Engineer: The target is a DUF3577 domain-containing protein from Gammaproteobacteria. Its site combines a helix with strands near the C-terminus, and our binder is a nanobody, numbered sequentially rather than by an antibody scheme.

Target sequence: MTSNEAKYFDLMTTGIGYLSRVREITPTDGNPFLGITIAALRGSTDDAQYTHFDCVVSGQQAKDIVRQLQSAITEDRKVLVSFVLSDLIGQSFVFQHGDKAGEPGINLKARLLKIHWAKVDGESVFSRQAA

Starting nanobody: QVQLVESGGGLVQAGDSLRLACAASGISIDRLTVGWFRQAPGKEREYIARIVLISSVTYYADSVKGRYTISRDNAKNTAYLQMNSLKPEDTANYYCAATRLIVLDDDESLYDYWGQGTQVTVSS

Backbone model:
């Protein structure tokens, strides 16, 4: 029985996307955590577009999967997952360089809770059984 | 057709080391998660260790107490289980097993391919 030690509200985002930029982050005042970028697919299959999420890998199952696939991610192989994110927030910033210097931007941040399936270079390497 | 063949078992003395090998054929071993299991007489088969496809991340059951090391050699298409400081209670039939998927726990039902087993007997 998974009994949450803390209660969380259900602000969830689901989709599929490519994993990149897996890294361990050590905050000044806290325990290390695993970060990852998800390029989530949106639009139609004929004209796929991407929304990027900057995520903390928080679910234990998701941590295990990401660690087991970490070398594929760091080698920029196509690691495609079906994800569940929680706690989506927007964080503003200002571009420092380039054509957009001085303009506002938005980082989308979330927590990666679950991965339902994963493929590496088109081959399935994980599939969670639906109950 | 994927096949796994264990070797390296035998009779050894307590305190000895032994290395088991699991040779794969029909697929490159780096595309397999390889696990080792053992079954002592009169006991249920128990999970020992696994090495994950692609990344070579390793996991170990608490029961092996840091004495065992799993590895693989992609050039030889073979996974290995190095067993150190062997005790009579390590006496068992040892099996390698594999799947084309990553696995999240020690459930043997997640493994699709199995070797025939190799006997390890540790005398006192």
């Amino acid at each position: 029985m998974t009994s949450n030690e803390a209660k969380y509200f259900d602000l969830m985002t689901t989709g599929i996307g490519y994993l990149s930029r897996v890294r361990e982050i050590t905050p000044t005042d806290g325990n290390p955590f695993l970060g990852i970028t998800i390029a989530a697919l949106r639009g139609s299959t004929d004209d796929a577009q991407y929304t990027h999420f900057d995520c903390v890998v928080s679910g234990q199952q998701a941590k295990d999967i990401v660690r087991q696939l970490q070398s594929a991610i760091t080698e920029d192989r196509k690691v495609l997952v079906s994800f569940v994110l929680s706690d989506l927030i927007g964080q503003s910033f200002v571009f420092q360089h380039g054509d957009k210097a001085g303009e506002p931007g938005i980082n989308l941040k979330a927590r990666l809770l679950k991965i339902h399936w994963a493929k590496v270079d088109g081959e399935s390497v994980f599939s969670r059984q639906a109950a | 057709q994927v096949q796994l063949v264990e070797s390296g078992g035998g009779l050894v003395q307590a305190g000895d080391s032994l290395r088991l090998a699991c040779a794969a054929s029909g697929i490159s071993i780096d595309r397999l998660t390889v696990g080792w299991f053992r079954q002592a007489p009169g006991k249920e088969r128990e999970y020992i260790a696994r090495i994950v496809l692609i990344s070579s991340v390793t996991y170990y059951a608490d029961s092996v107490k840091g004495r065992y090391t799993i590895s693989r050699d992609n050039a030889k298409n073979t996974a290995y289980l190095q067993m150190n400081s062997l005790k009579p209670e390590d006496t068992a039939n040892y099996y390698c097993a594999a799947t084309r998927l990553i696995v999240l726990d020690d459930d043997e039902s997640l493994y699709d391919y199995w070797g025939q087993g190799t006997q390890v007997t540790v005398s006192s």

How do they meet?

Analyst: All structures and binding effects here are computed predictions, with no experimental measurements behind them. The nanobody's CDR2 and CDR3 cover Ile65 and Gln68 on the target's helix and Val120, Val125 and Phe126 on its strands. In CDR1, Arg31 forms a salt bridge with target Glu123.

Engineer: What does Tyr59→Ala do in the nanobody's CDR2?

Analyst: Predicted affinity falls sharply. Tyr59 hydrogen-bonds to target Asp64 and rests against Gln68, whereas the mutant has no reliable pose. Removing the ring probably costs support along the helix.

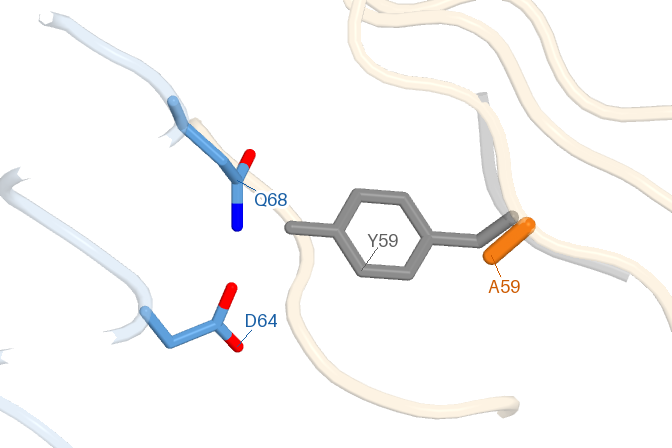
Tyr59→Ala on the earlier pose, with the old side chain gray, the new one orange, and target Asp64 and Gln68 blue. Each close-up shows one of several predicted models, with close polar atoms joined by dashes; the text goes by what most predictions agree on, which may be fewer bonds.

Engineer: And Leu53→His/Ile102→Lys/Leu104→Arg?

Analyst: The calculation strongly disfavors it. Leu53 normally touches target Val125, Ile102 meets target Ile65, Gln68 and Phe126, and Leu104 meets target Asp64 and Phe126. The mutant cannot be placed with confidence. Polar and charged groups may suit this largely nonpolar patch poorly, though no single mutation can be blamed.

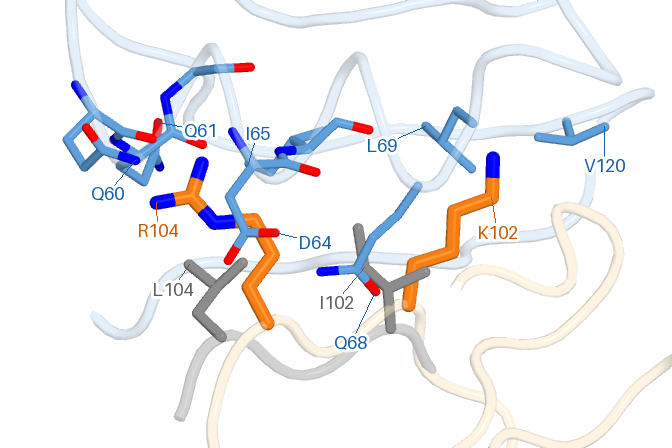
Ile102→Lys/Leu104→Arg on the earlier pose, near target Asp64, Ile65 and Gln68.

Engineer: What about Asp112→Lys in CDR3?

Analyst: Predicted affinity is essentially unchanged. Neither side chain keeps a contact with the target, which may be why the charge reversal is tolerated. The starting design remains the reference, meaning the best so far.

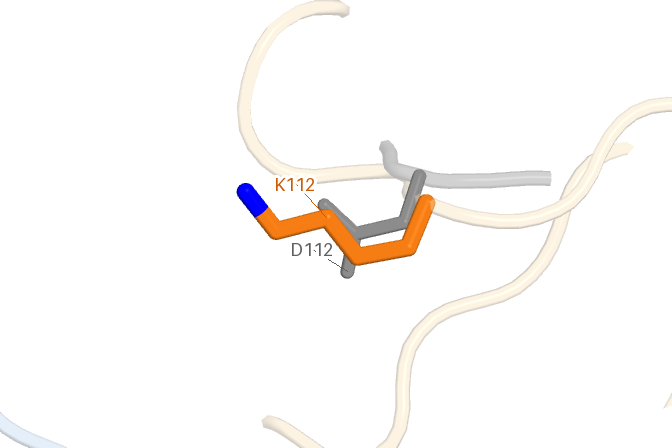
Asp112→Lys, with no target residue close enough to draw.

Engineer: How does Leu53→Ala/Ser55→Pro fare in CDR2?

Analyst: It is expected to hurt. Position 53 leaves target Val125 and only grazes Ser71. Pro55 touches target Gln70, but lacks serine's hydrogen bond to the Gln68 backbone. Although binder Ile102 gains packing, the Arg31 salt bridge disappears, as does Ile54's contact with target Val120, suggesting a shifted fit.

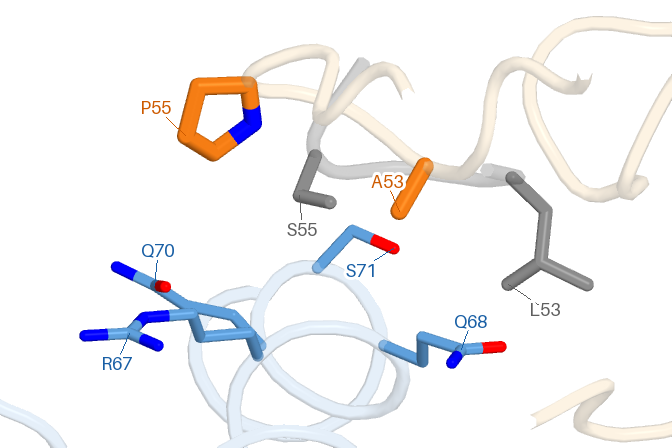
Leu53→Ala/Ser55→Pro near target Gln68, Gln70 and Ser71, with the old binder laid onto the new pose.

Engineer: What happens with Leu104→Tyr alone?

Analyst: There is a large drop in predicted affinity. Leucine sits against target Asp64 and Phe126, while tyrosine yields no dependable pose. Its longer, rigid side chain may not fit between helix and strand.

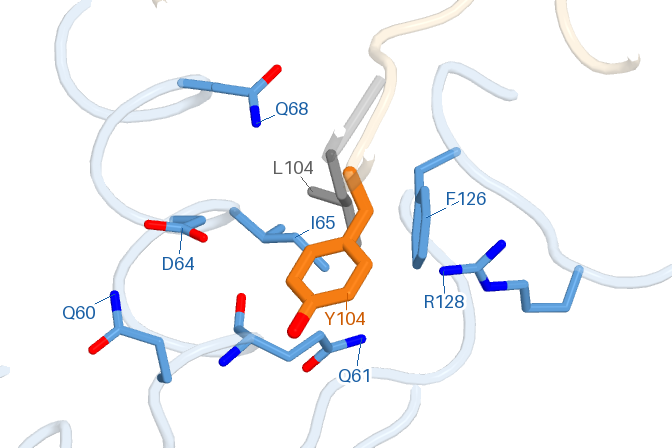
Leu104→Tyr beside target Asp64, Ile65 and Phe126.

Engineer: And Val57→Leu/Leu101→Phe?

Analyst: Predicted affinity rises, and this mutant becomes the reference. In CDR2, Val57 only brushes target Arg67 and Gln68, while the longer leucine settles against both. In CDR3, Phe101 keeps the contact with target Val125 and adds Ser124. The extra packing plausibly outweighs the loss of Tyr59's hydrogen bond to target Asp64, but neither mutation's share is isolated.

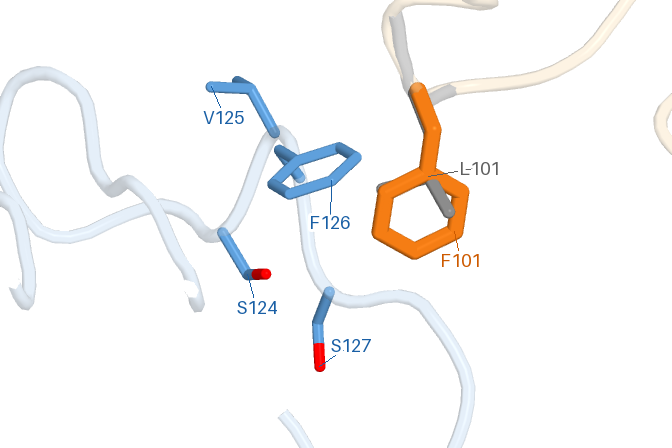
Leu101→Phe beside target Ser124, Val125 and Phe126.

Engineer: What about Val52→His/Ile54→Asn in CDR2?

Analyst: That pair is expected to hurt badly. Val52 lies against target Gln68, and Ile54 against target Ala72 and Val120. With both made polar, no convincing pose emerges, perhaps because these sites need nonpolar surface.

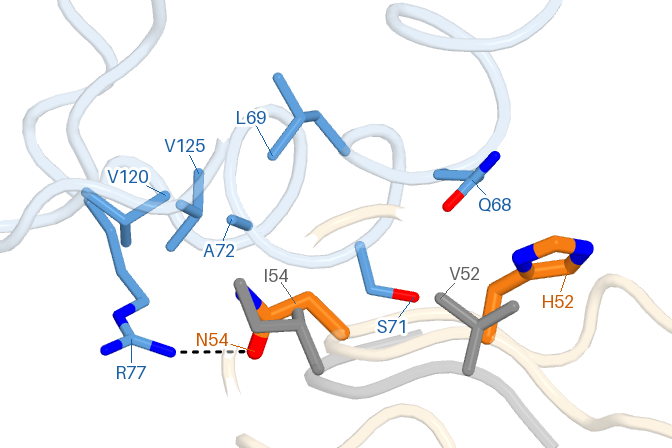
Val52→His/Ile54→Asn near target Gln68, Ala72 and Val120.

Engineer: How does Ile54→Phe compare?

Analyst: It is favored by the calculation and joins the reference. The ring keeps target Val120 and trades Ala72 for Arg77, whose long side chain can lie along an aromatic face. Binder Asp30 also gains a salt bridge to that arginine. Both gains may contribute, even as Leu104 loses contact with target Ile65.

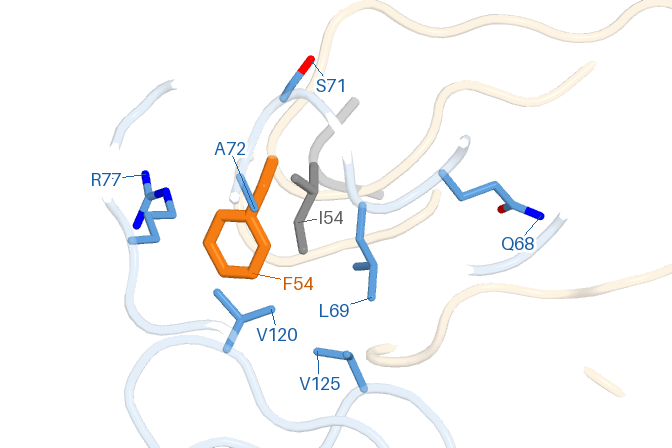
Ile54→Phe among target Ala72, Arg77 and Val120.

Engineer: And Leu53→Phe/Leu57→Trp?

Analyst: Predicted affinity falls steeply. Phe53 retains target Val125 and adds Leu69, and binder Phe54 and Ile102 gain contacts too. Trp57, however, gives up leucine's packing against target Gln68 and merely skims Arg67 and Gln70. Excess bulk is a possibility, but the contacts don't explain so large a fall.

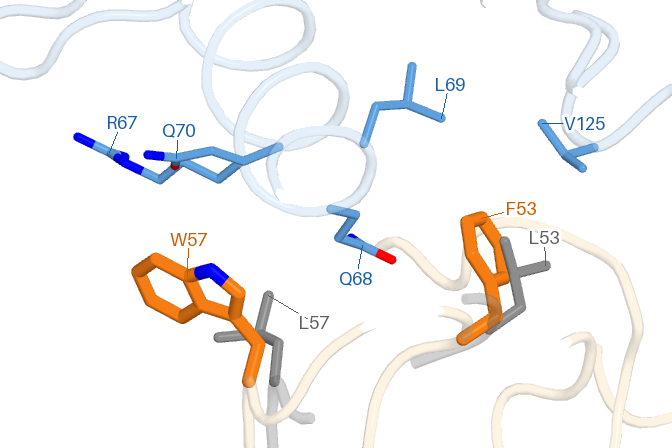
Leu53→Phe/Leu57→Trp near target Arg67, Gln68, Leu69 and Val125.

Engineer: What does Phe54→Tyr/Asp107→Ser/Asp112→Lys do?

Analyst: It is expected to help, and all three mutations enter the reference. Tyr54 still lies against target Arg77 and Val120, while CDR3 positions 107 and 112 have no lasting target contact before or after. Elsewhere, Phe101 reaches target Ala130 and Leu104 regains target Ile65. Asp112→Lys alone is neutral in the starting design, but the source of this gain is unresolved.

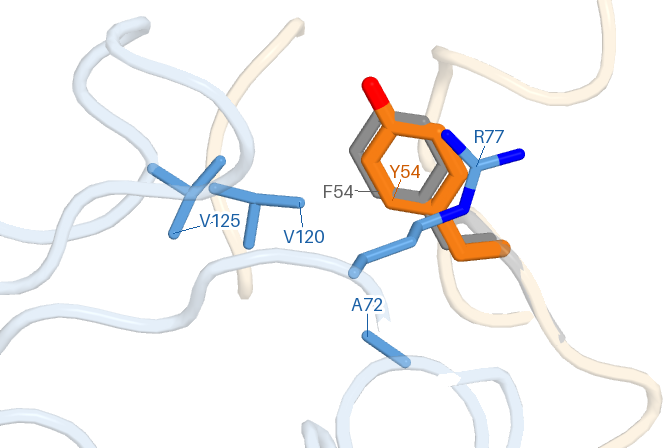
Phe54→Tyr beside target Arg77 and Val120.

Engineer: How about Leu53→Pro/Tyr59→Phe/Leu104→Thr?

Analyst: This mutant is heavily disfavored by the calculation. Pro53 loses target Val125, and Thr104 touches target Asp64 in place of Gln61, Ile65 and Phe126. Phe59 preserves the packing against target Gln68, so losing the leucines seems the likelier cause.

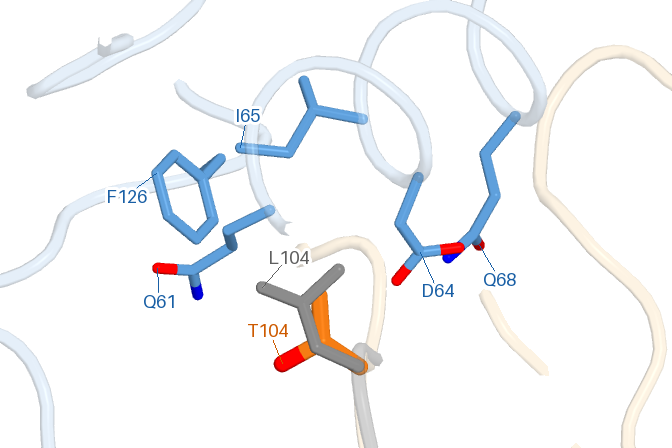
Leu104→Thr among target Gln61, Asp64, Ile65 and Phe126.

Engineer: And Phe101→Ser/Leu104→Asn/Leu110→Arg, all in CDR3?

Analyst: Predicted affinity drops a long way. Ser101 keeps target Val125 but loses Ala130. Asn104 makes only glancing contacts where leucine bridges helix and strand, and Arg110 abandons leucine's contacts with target Ala130 and Ala131. Together they probably strip too much nonpolar surface from the loop.

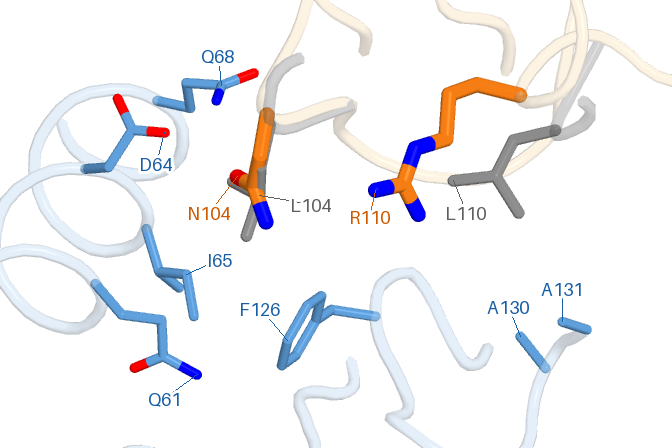
Leu104→Asn/Leu110→Arg near target Ile65, Phe126, Ala130 and Ala131.

Engineer: What happens with Val52→Lys/Ile102→Val/Val103→Thr?

Analyst: It is expected to hurt severely. In the reference, all three positions meet target Gln68, Val103 through a backbone hydrogen bond. Ile102 also touches target Ile65 and Phe126 and pairs backbone to backbone with Val125. The mutant's placement is uncertain, so the added charge and trimmed packing are only candidate causes.

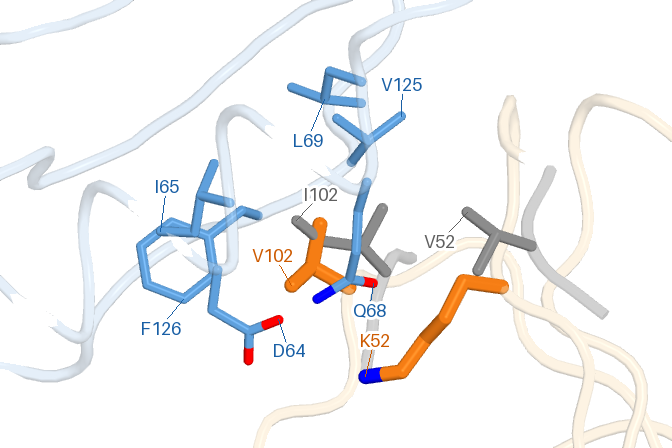
Val52→Lys/Ile102→Val near target Ile65, Gln68, Val125 and Phe126.

Engineer: What about Ser55→Tyr?

Analyst: The calculation disfavors it by a wide margin. In this reference, Ser55 just brushes target Ser71, and tyrosine leaves no trustworthy pose. A large ring may lack room so near the helix.

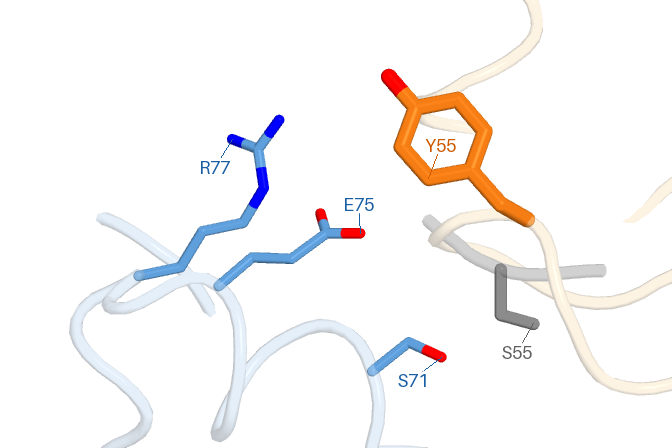
Ser55→Tyr on the earlier pose, near target Ser71, Glu75 and Arg77.

Engineer: And Arg31→Met/Arg50→Leu/Ser55→Gln?

Analyst: Predicted affinity falls greatly. Gln55 gains hydrogen bonds to the target backbone at Gln68 and Ser71, but Met31 cannot form the salt bridge with target Glu123. CDR2 position 50 loses its faint touch on target Gln68, and Leu104 parts from target Gln61 and Phe126. The new bonds apparently fail to compensate.

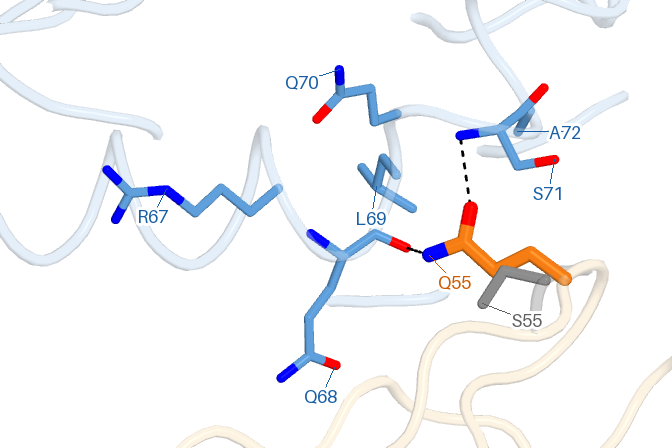
Ser55→Gln beside target Gln68 and Ser71.

Engineer: Which design comes out best overall?

Analyst: The one carrying Ile54→Tyr/Val57→Leu/Leu101→Phe/Asp107→Ser/Asp112→Lys, which the calculation strongly favors over the start and models with a confident interface.

Its sequence: QVQLVESGGGLVQAGDSLRLACAASGISIDRLTVGWFRQAPGKEREYIARIVLYSSLTYYADSVKGRYTISRDNAKNTAYLQMNSLKPEDTANYYCAATRFIVLDDSESLYKYWGQGTQVTVSS

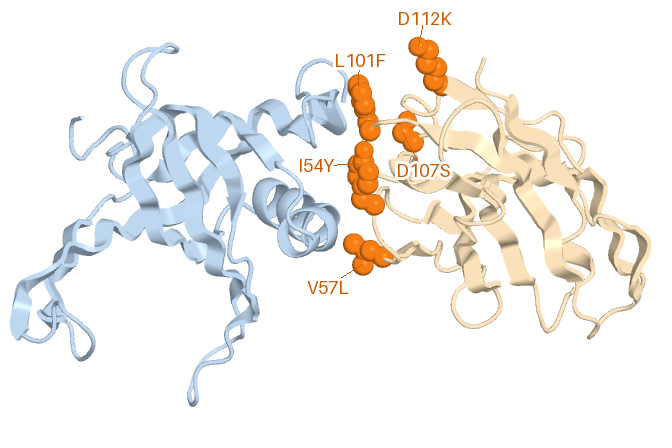
The final complex, with the target pale blue, the binder pale orange and side chains that differ from the start as orange spheres.

Engineer: So what does this target want from a binder?

Analyst: The predictions favor nonpolar coverage spanning helix and strands. In CDR3, that means aliphatic Ile102 and Leu104 against target Ile65 and Phe126, with backbone hydrogen bonds from positions 102 and 103 to target Val125 and Gln68. Phe101 and Leu110 extend the coverage to the target's tail.

In CDR2, they favor an aromatic ring at 54 against target Arg77 and Val120, the one gain traced to a single mutation. Leu53 covers target Val125, while Val52, Leu57 and the ring of Tyr59 surround target Gln68, and position 55 appears best kept small. CDR1 supplies complementary charges, Asp30 for target Arg77 and Arg31 for target Glu123.

They disfavor tyrosine at binder positions 55 or 104, alanine at 59, and larger aromatics at 53 and 57 together. Making the nonpolar contact residues polar or charged also looks costly, although that evidence comes mostly from combined mutations.